How does a helical binder grip a strand surface where greasy side chains lie among acidic ones? It has to cover the first kind without leaving the second buried and unpaired. The target here is the ATP synthase epsilon chain from Pseudomonadota.

Target sequence: MSTILCNIVSAESEIFSGQVEMVVATGTLGELGITPGHSQLLTGIKAGPVKLILEGGEEKVFFLSGGFIEVQPDAVTLLSDVAERAEDIDEAEAERAKELAERARDDASSDVDFSKAKAELAEVAARLQTLRKMRKK

The starting design is an 85-residue minibinder: MRLSEFLRWFASLSFAEQVRFARRIREEGFEELMMRLFAEAAAEAEGSEDPEEVREEWRRNMRRLWRLYRRAQRQAVREIEAEEQ

Predicted complex (target, then binder):
């Protein structure tokens, strides 16, 4: 099985570095599946899950808050402001944040308040989606 | 233009100037700019005796630029939202 080096980094630190068989991420233009031999590419990624498929079929899932994916002949790098392992996401906290964002959206009295609530709801929904993706096999 | 040259220019701006740049370029324009700078770095790497060194330098500079730009872009968004009230 062919593998490619994958790095997941924030501006300040490296969250993952290792050999993978495939990287799945949501690009700004659609879902991306990166395998060894993929052409060179740099494109944006949306907030949401990133799935790594390791040798032997083990999967690792991360939440990224958005950023860029850089594909090179010998490596794939994902750059994000926030990156965390799916297993580190606090589900209870995320569910509470979702409820608060929903109430803020429903109770918004201005377009600015509504837009802020929708943005927070989208981010927390992406974090919960990441947890669900980790739990599915 | 090389990423290192763009980074030096952008870093030399005041924060207010960086914010004005972020307001003008918007998210789609910044993505397009990064794609152009990446294409130049990829071509440089292919012509280099040490392509990985070129790629590593690009990644370091990209991280620095990303930090500066995101700070400015967050402030630009706050200003736009305040104007829409």
């Amino acid at each position: 099985m062919s593998t490619i080096l994958c790095n997941i980094v924030s501006a300040e630190s490296e969250i993952f570095s290792g050999q993978v068989e495939m990287v799945v991420a949501t690009g700004t233009l659609g879902e991306l599946g990166i395998t060894p031999g993929h052409s060179q590419l740099l494109t944006g990624i949306k907030a949401g899950p990133v799935k790594l498929i390791l040798e032997g079929g083990e999967e690792k899932v991360f939440f990224l808050s958005g950023g860029f994916i850089e594909v090179q002949p010998d490596a794939v790098t994902l750059l994000s402001d926030v990156a965390e392992r799916a297993e580190d996401i606090d589900e209870a906290e995320a569910e509470r944040a979702k409820e608060l964002a929903e109430r803020a959206r429903d109770d918004a009295s201005s377009d600015v308040d509504f837009s802020k609530a929708k943005a927070e709801l989208a981010e927390v929904a992406a974090r919960l989606q990441t947890l669900r993706k980790m739990r599915k096999k | 233009m090389r990423l290192s040259e763009f980074l030096r220019w952008f870093a030399s701006l005041s924060f207010a100037e960086q914010v004005r740049f972020a307001r003008r370029i918007r998210e789609e324009g910044f993505e397009e700019l990064m794609m152009r700078l990446f294409a130049e770095a990829a071509a440089e790497a292919e012509g280099s005796e040490d392509p990985e060194e070129v790629r590593e330098e690009w990644r370091r500079n990209m991280r620095r630029l990303w930090r500066l730009y995101r700070r400015a872009q967050r402030q630009a968004v706050r200003e736009i939202e305040a104007e829409e009230q």

All structures are computed, and every binding outcome is a prediction drawn from a modelled interface. Each round mutates the parent, the best design so far. Mutated residues belong to the binder, and the residues they touch belong to the target.

## Round 1

In helix 3, M35 grazes L42, and F38 rests on Q40, L41, L42 and E70. In helix 4, R63 touches V9. Do M35E, F38I and R63M together improve or spoil binding?

They are predicted to spoil it. No reliable pose emerges. Putting a charge beside the target's L42 and shrinking the ring at 38 are both plausible causes.

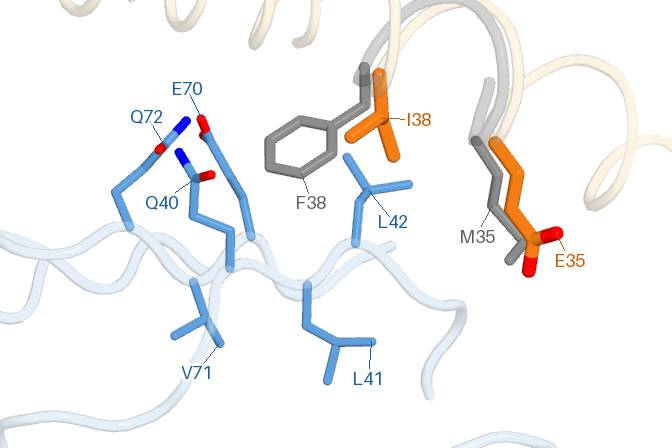
F38I and M35E overlaid on the parent's pose near target L42 and E70, with old side chains gray, new ones orange and target residues blue. These views use one predicted model apiece and draw its polar contacts as dashes; the discussion ignores those that don't recur across predictions.

## Round 2

F30, in helix 3, lies against F68. How does F30V alter the interaction?

The modelled interaction is diminished, and the binder's placement becomes uncertain. Valine is probably too short to replace the contact between two aromatic rings.

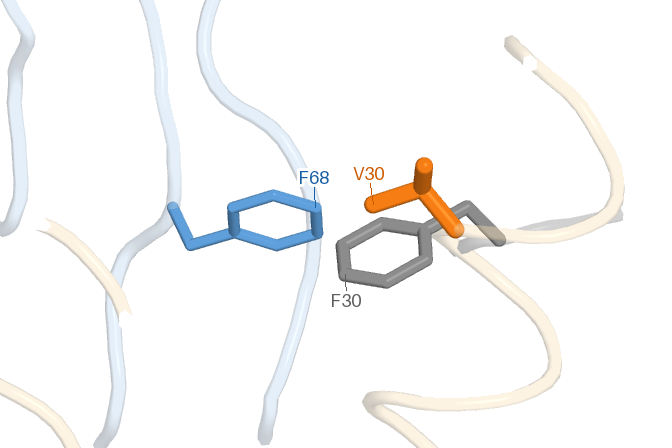
F30V beside target F68.

## Round 3

E31, in helix 3, hydrogen-bonds to T28 and the G44 backbone and touches F68. In helix 4, E52 sits near the like-charged D74, and R59 leans on E70. Do E31S, E52V and R59A make a weaker binder?

Yes, it is predicted to be weaker, with no dependable pose. Lost contacts at 31 or 59 may outweigh any relief of repulsion at 52.

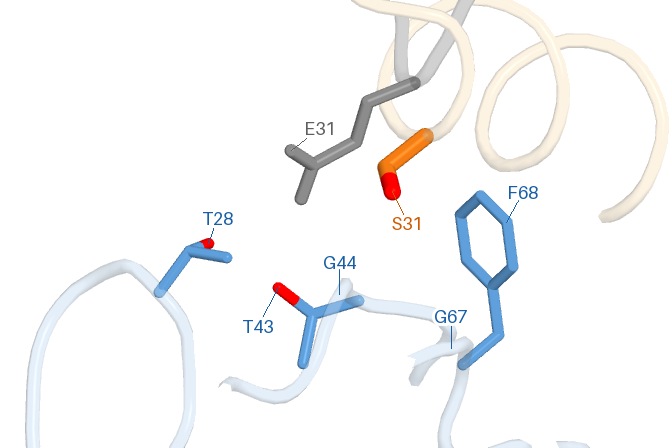
E31S overlaid on the parent's pose near target T28, G44 and F68.

## Round 4

F38 spans Q40, L41, L42 and E70. What happens to binding with F38N alone?

Predicted binding decreases, and the model cannot settle on a pose. A small polar amide is presumably a poor cover for the target's leucines.

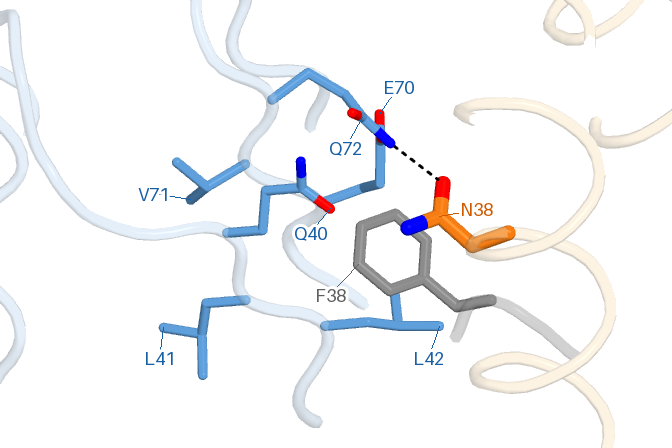
F38N near target Q40, L41, L42 and E70.

## Round 5

F38 and helix 4's W58 both contact L42 and E70, while R63 touches V9. Are F38Q, W58K and R63M worth making?

Probably not, as binding is predicted to fall. No convincing pose forms. Two aromatic rings become flexible polar chains, likely stripping cover from the target's L42, though no single mutation can be blamed.

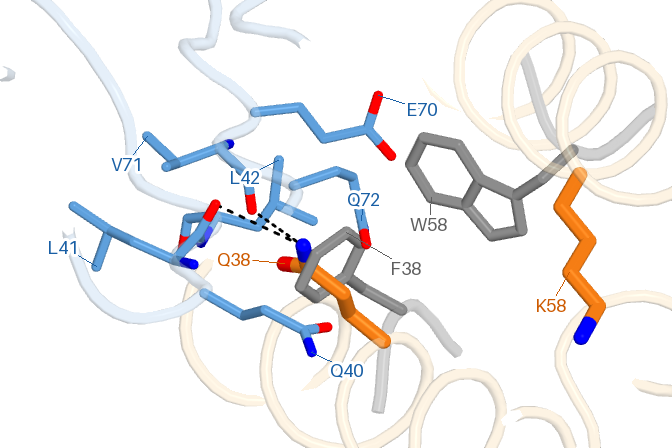
F38Q and W58K near target L42 and E70.

## Round 6

E31 bonds to T28 and the G44 backbone. The claim is that E31S alone binds better than the parent. Agree or disagree?

Disagree, since it is predicted to bind worse. The pose is again uncertain. Serine may be too short to make hydrogen bonds that this parent relies on.

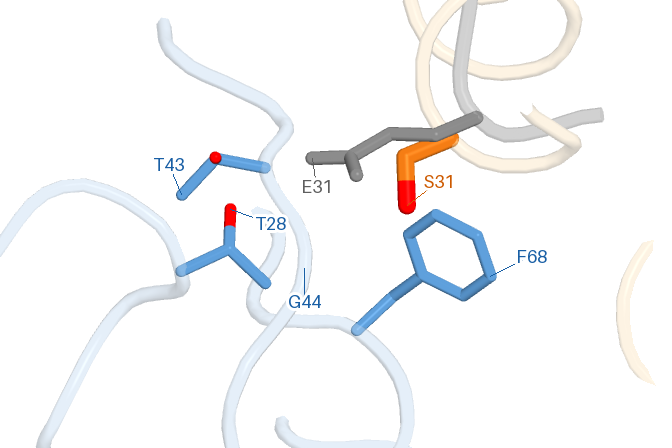
E31S overlaid on the parent's pose beside target T28 and G44.

## Round 7

E52 lies close to the acidic D74, and W58 rests on L42 and E70. Do E52I and W58F improve or spoil binding?

They are predicted to improve it greatly, and the variant becomes the parent. I52 has no steady contact, while F58 keeps both partners. The binder's R59 gains a salt bridge to D74, its R55 reaches P73, and its R63 hydrogen-bonds to the S10 backbone. Removing a repelling charge and fitting a smaller ring may both help the helix settle.

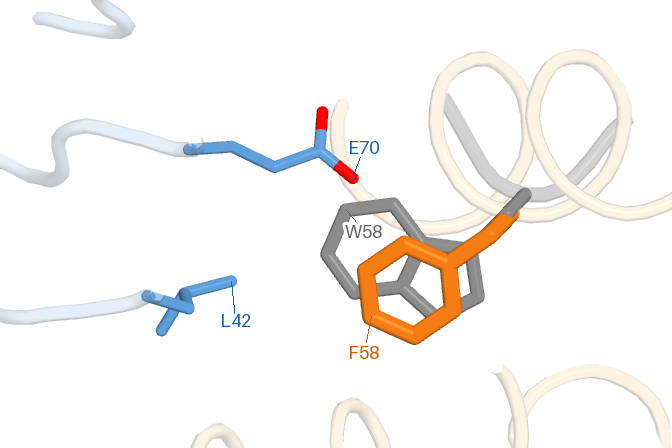
W58F against target L42 and E70.

## Round 8

In helix 3, A39 has no steady contact and A42 brushes Q40. Near the end of helix 4, E84 skims V112. How do A39E, A42Q and E84A alter the interaction?

The modelled interaction is enhanced, so all three carry forward. E39 stays clear of the target, Q42 only brushes Q40, and A84 nestles against V112. The binder's R59 adds a salt bridge to E70, while its Q85 leaves V112. Alanine plausibly suits a valine neighbor better than glutamate does, but its contribution is not isolated.

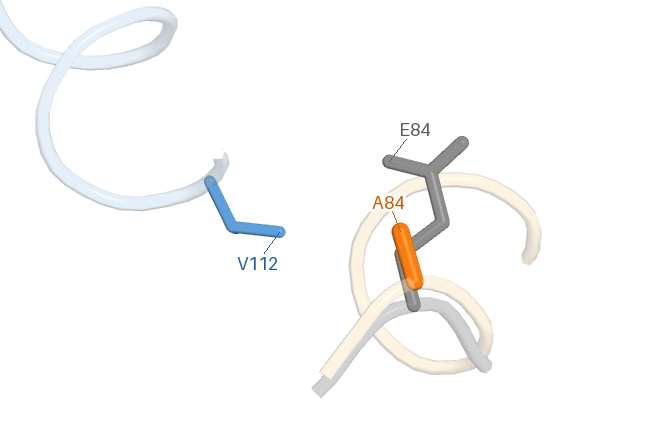
E84A beside target V112.

## Round 9

E31 still bonds to T28 and the G44 backbone and touches F68. Does E31A make a weaker binder?

Yes, a far weaker one by prediction, with no trustworthy pose. Alanine's side chain cannot hydrogen-bond, which suggests that this parent also needs the polar anchor.

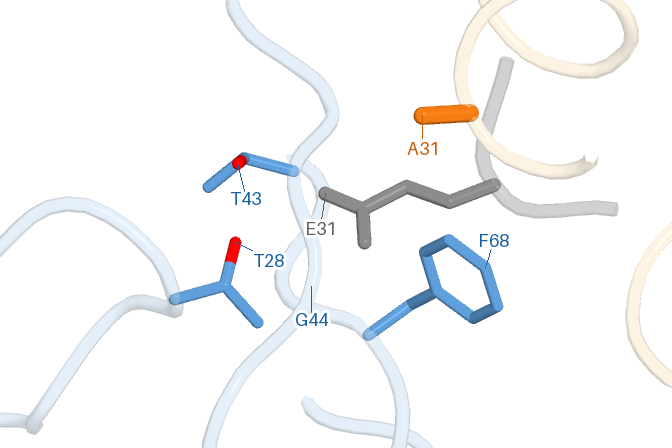
E31A overlaid on the parent's pose near target T28, G44 and F68.

## Round 10

F38 covers Q40, L41, L42, E70 and Q72. In helix 4, W66 lies on G67, F68 and L79 and hydrogen-bonds to D81, with which R74 forms a salt bridge. What happens with F38I, W66H and R74Y?

Predicted binding drops sharply, and no clear pose remains. Two large hydrophobic side chains shrink and a charge pair disappears, any of which could be responsible.

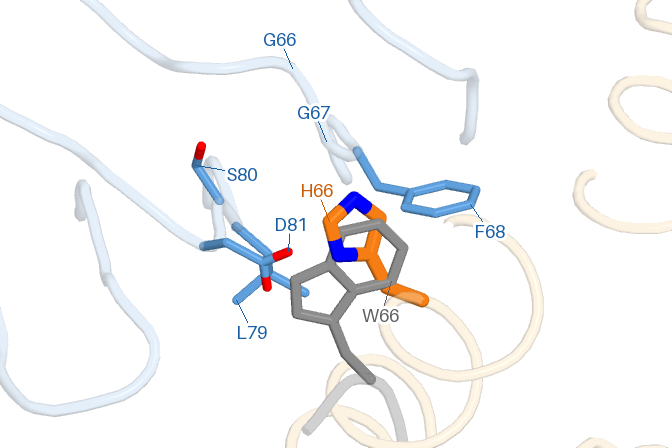
W66H near target G67, F68, L79 and D81.

## Round 11

R70, in helix 4, lies against D81 and forms a salt bridge with it. Is R70T worth making?

Probably, yes. A gain in binding is predicted, and this becomes the parent. T70 fits against A11 and D81. Elsewhere on the binder, M34 reaches L42, Q42 settles on Q40 and R59 hydrogen-bonds to Q72. Meanwhile F58 leaves L42, and R59's salt bridge and M62's contact with E70 disappear. A compact side chain may let the helices reseat, while the binder's R74 still pairs with D81.

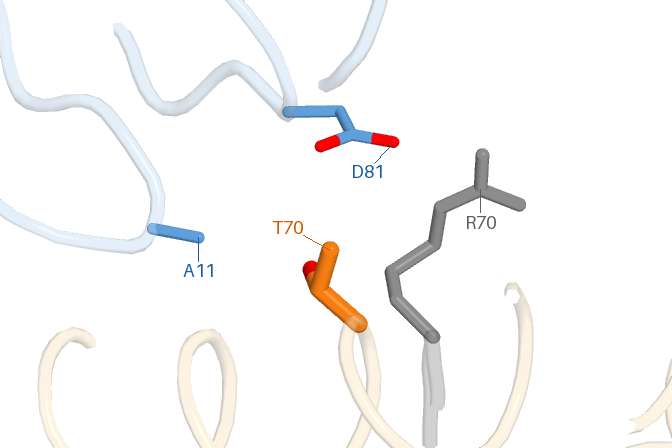
R70T beside target A11 and D81.

## Round 12

W66 covers G67, F68, L79 and S80 and hydrogen-bonds to the S80 backbone. The claim is that W66F binds better. Agree or disagree?

Disagree, as predicted binding is worse. F66 keeps the packing partners and adds D81, but it lacks the ring NH needed for the hydrogen bond, a likely cause. Other contacts shuffle too, with the binder's M34 leaving L42 and its F58 returning there.

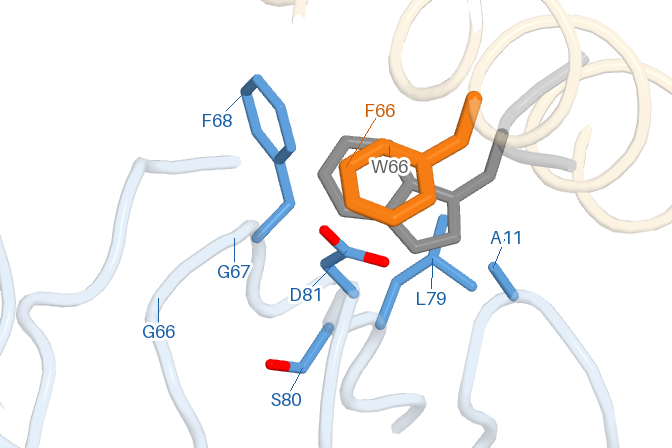
W66F near target F68, L79, S80 and D81.

## Round 13

E31 now bonds to the G44 backbone and touches F68, while G47, in helix 3, has no steady contact. Do E31A and G47R improve or spoil binding?

They are predicted to spoil it badly. The pose shifts, with A31 only grazing G67 and F68 and R47 finding no steady partner. The binder's R59 leaves Q72, and its E81 loses a salt bridge to K116. Replacing a flexible glycine could disturb the binder's own shape.

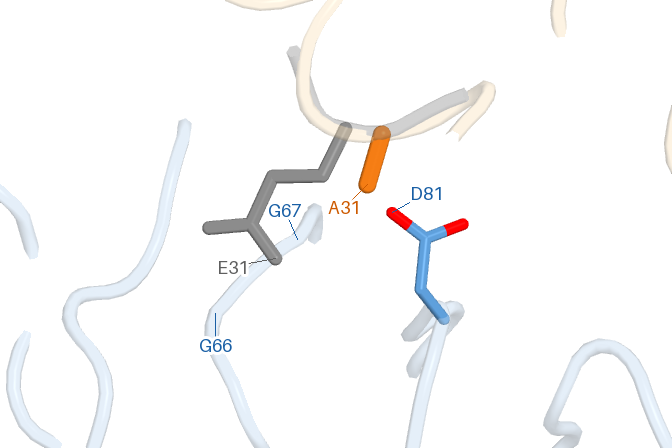
E31A near target G66, G67 and D81, with the old binder laid onto the new pose.

## Round 14

With E31 on the G44 backbone and F68, how does E31A alone alter the interaction?

The modelled interaction is essentially unaltered, and the parent stays. A31 still touches F68. This points to G47R, alone or in combination, as the trouble in round 13. The contrast with round 9 suggests that R70T has made the glutamate dispensable, and indeed this parent already lacks the bond to T28.

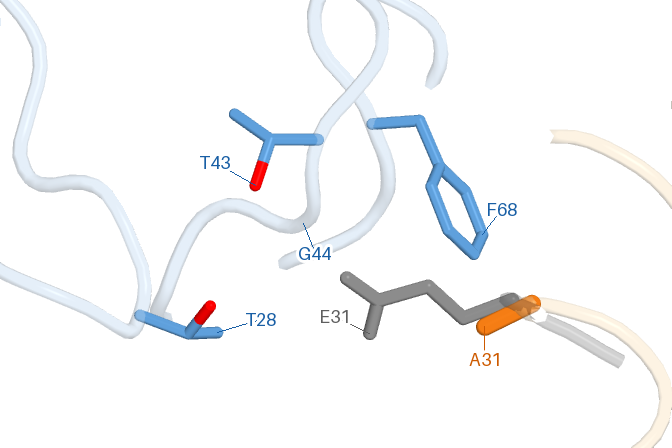
E31A near target G44 and F68.

## Round 15

F38 spans the patch around L42, and Q42 rests on Q40. In helix 4, R55 lies along Q72, P73 and D74, forming a salt bridge with the last. Do F38N, Q42N and R55S make a weaker binder?

Yes, much weaker in the prediction, and without a reliable pose. F38N alone hurt an earlier parent, and losing the charge pair may add to the cost.

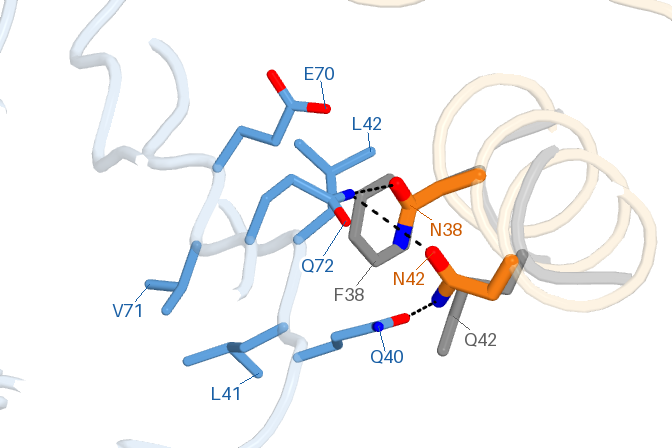
F38N and Q42N near target Q40, L42 and Q72.

## Round 16

M34, in helix 3, touches L42 and F68, and W66 covers G67, F68, L79 and S80. What happens with M34Y and W66S?

Predicted binding falls steeply, and the pose cannot be pinned down. Serine probably leaves the hydrophobic surface uncovered, and a rigid tyrosine might crowd the space that methionine fills.

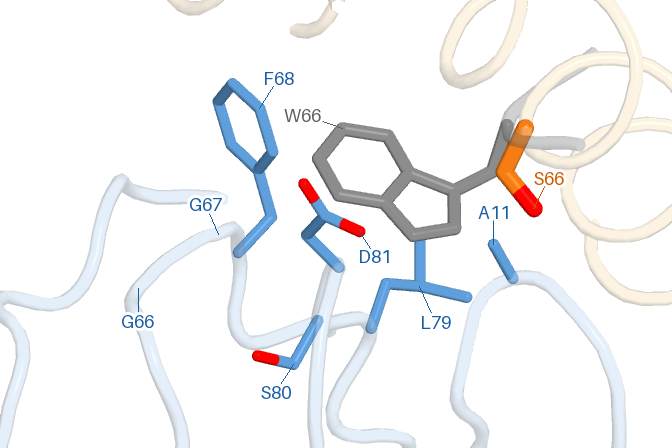
W66S overlaid on the parent's pose near target F68, L79 and S80.

## Round 17

R64, in helix 4, makes no steady contact with the target. Is R64E worth making?

Not for binding, where no real change is expected, so the parent stays. E64 makes no contact either, which likely explains why the charge reversal is tolerated.

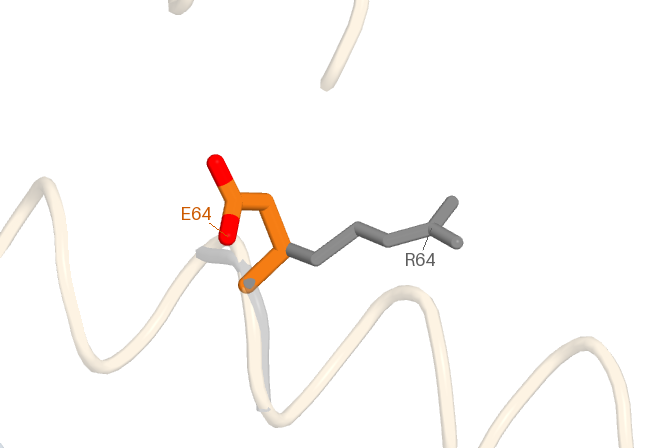
R64E, with no target residue near enough to be drawn.

## Round 18

E31 meets the G44 backbone and F68, and I52 skims D74. The claim is that E31A with I52F binds better. Agree or disagree?

Disagree, as the two are predicted to be about equal, and the parent is kept. A31 stays on F68, and F52 now lies against D74. A nonpolar ring presumably gains little from an aspartate.

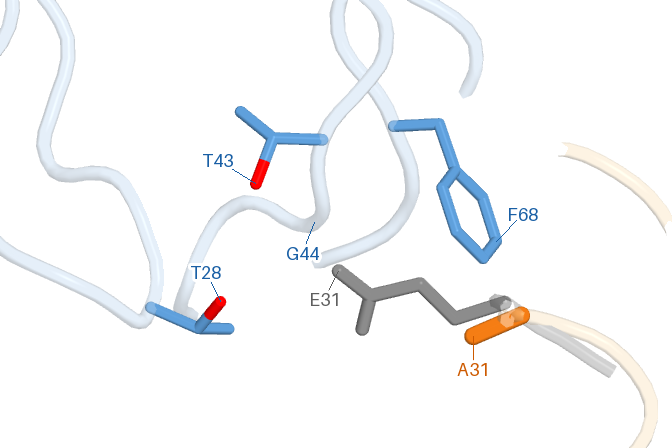
E31A near target T28, G44 and F68.

## What the target wants

The best design comes from round 11 and carries A39E, A42Q, E52I, W58F, R70T and E84A. It is predicted to bind far better than the starting design, with a confidently modelled interface.

Final sequence: MRLSEFLRWFASLSFAEQVRFARRIREEGFEELMMRLFEEAQAEAEGSEDPIEVREEFRRNMRRLWRLYTRAQRQAVREIEAEAQ

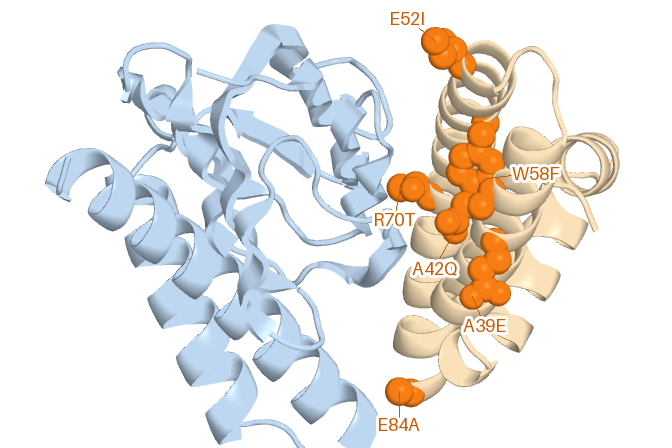
The final complex, with the target pale blue, the binder pale orange and side chains that differ from the start as orange spheres.

The predictions favor large hydrophobic side chains over the target's L41, L42, F68 and L79. The binder's F30, F38 and W66 have the clearest support, since each suffers when replaced alone, and W66 also supplies a backbone hydrogen bond. Its M34, M35 and M62 complete the cover.

At the acidic rim, the favored design pairs binder R55 and R59 with D74, R63 with E14, and R74 with E12 and D81. A salt bridge is not always preferred, however, as compact threonine outperforms arginine at binder position 70. Uncharged residues at 52 and 84 and phenylalanine at 58 also appear suitable, though each arrives alongside other mutations.

The predictions argue against shrinking F30, F38 or W66 or swapping them for small polar residues, and they advise caution with an acid near the target's D74 or an arginine at binder position 47. Binder E31 matters in the earlier parents but can give way to alanine in the final design, so a contact's value needs rechecking whenever the interface changes.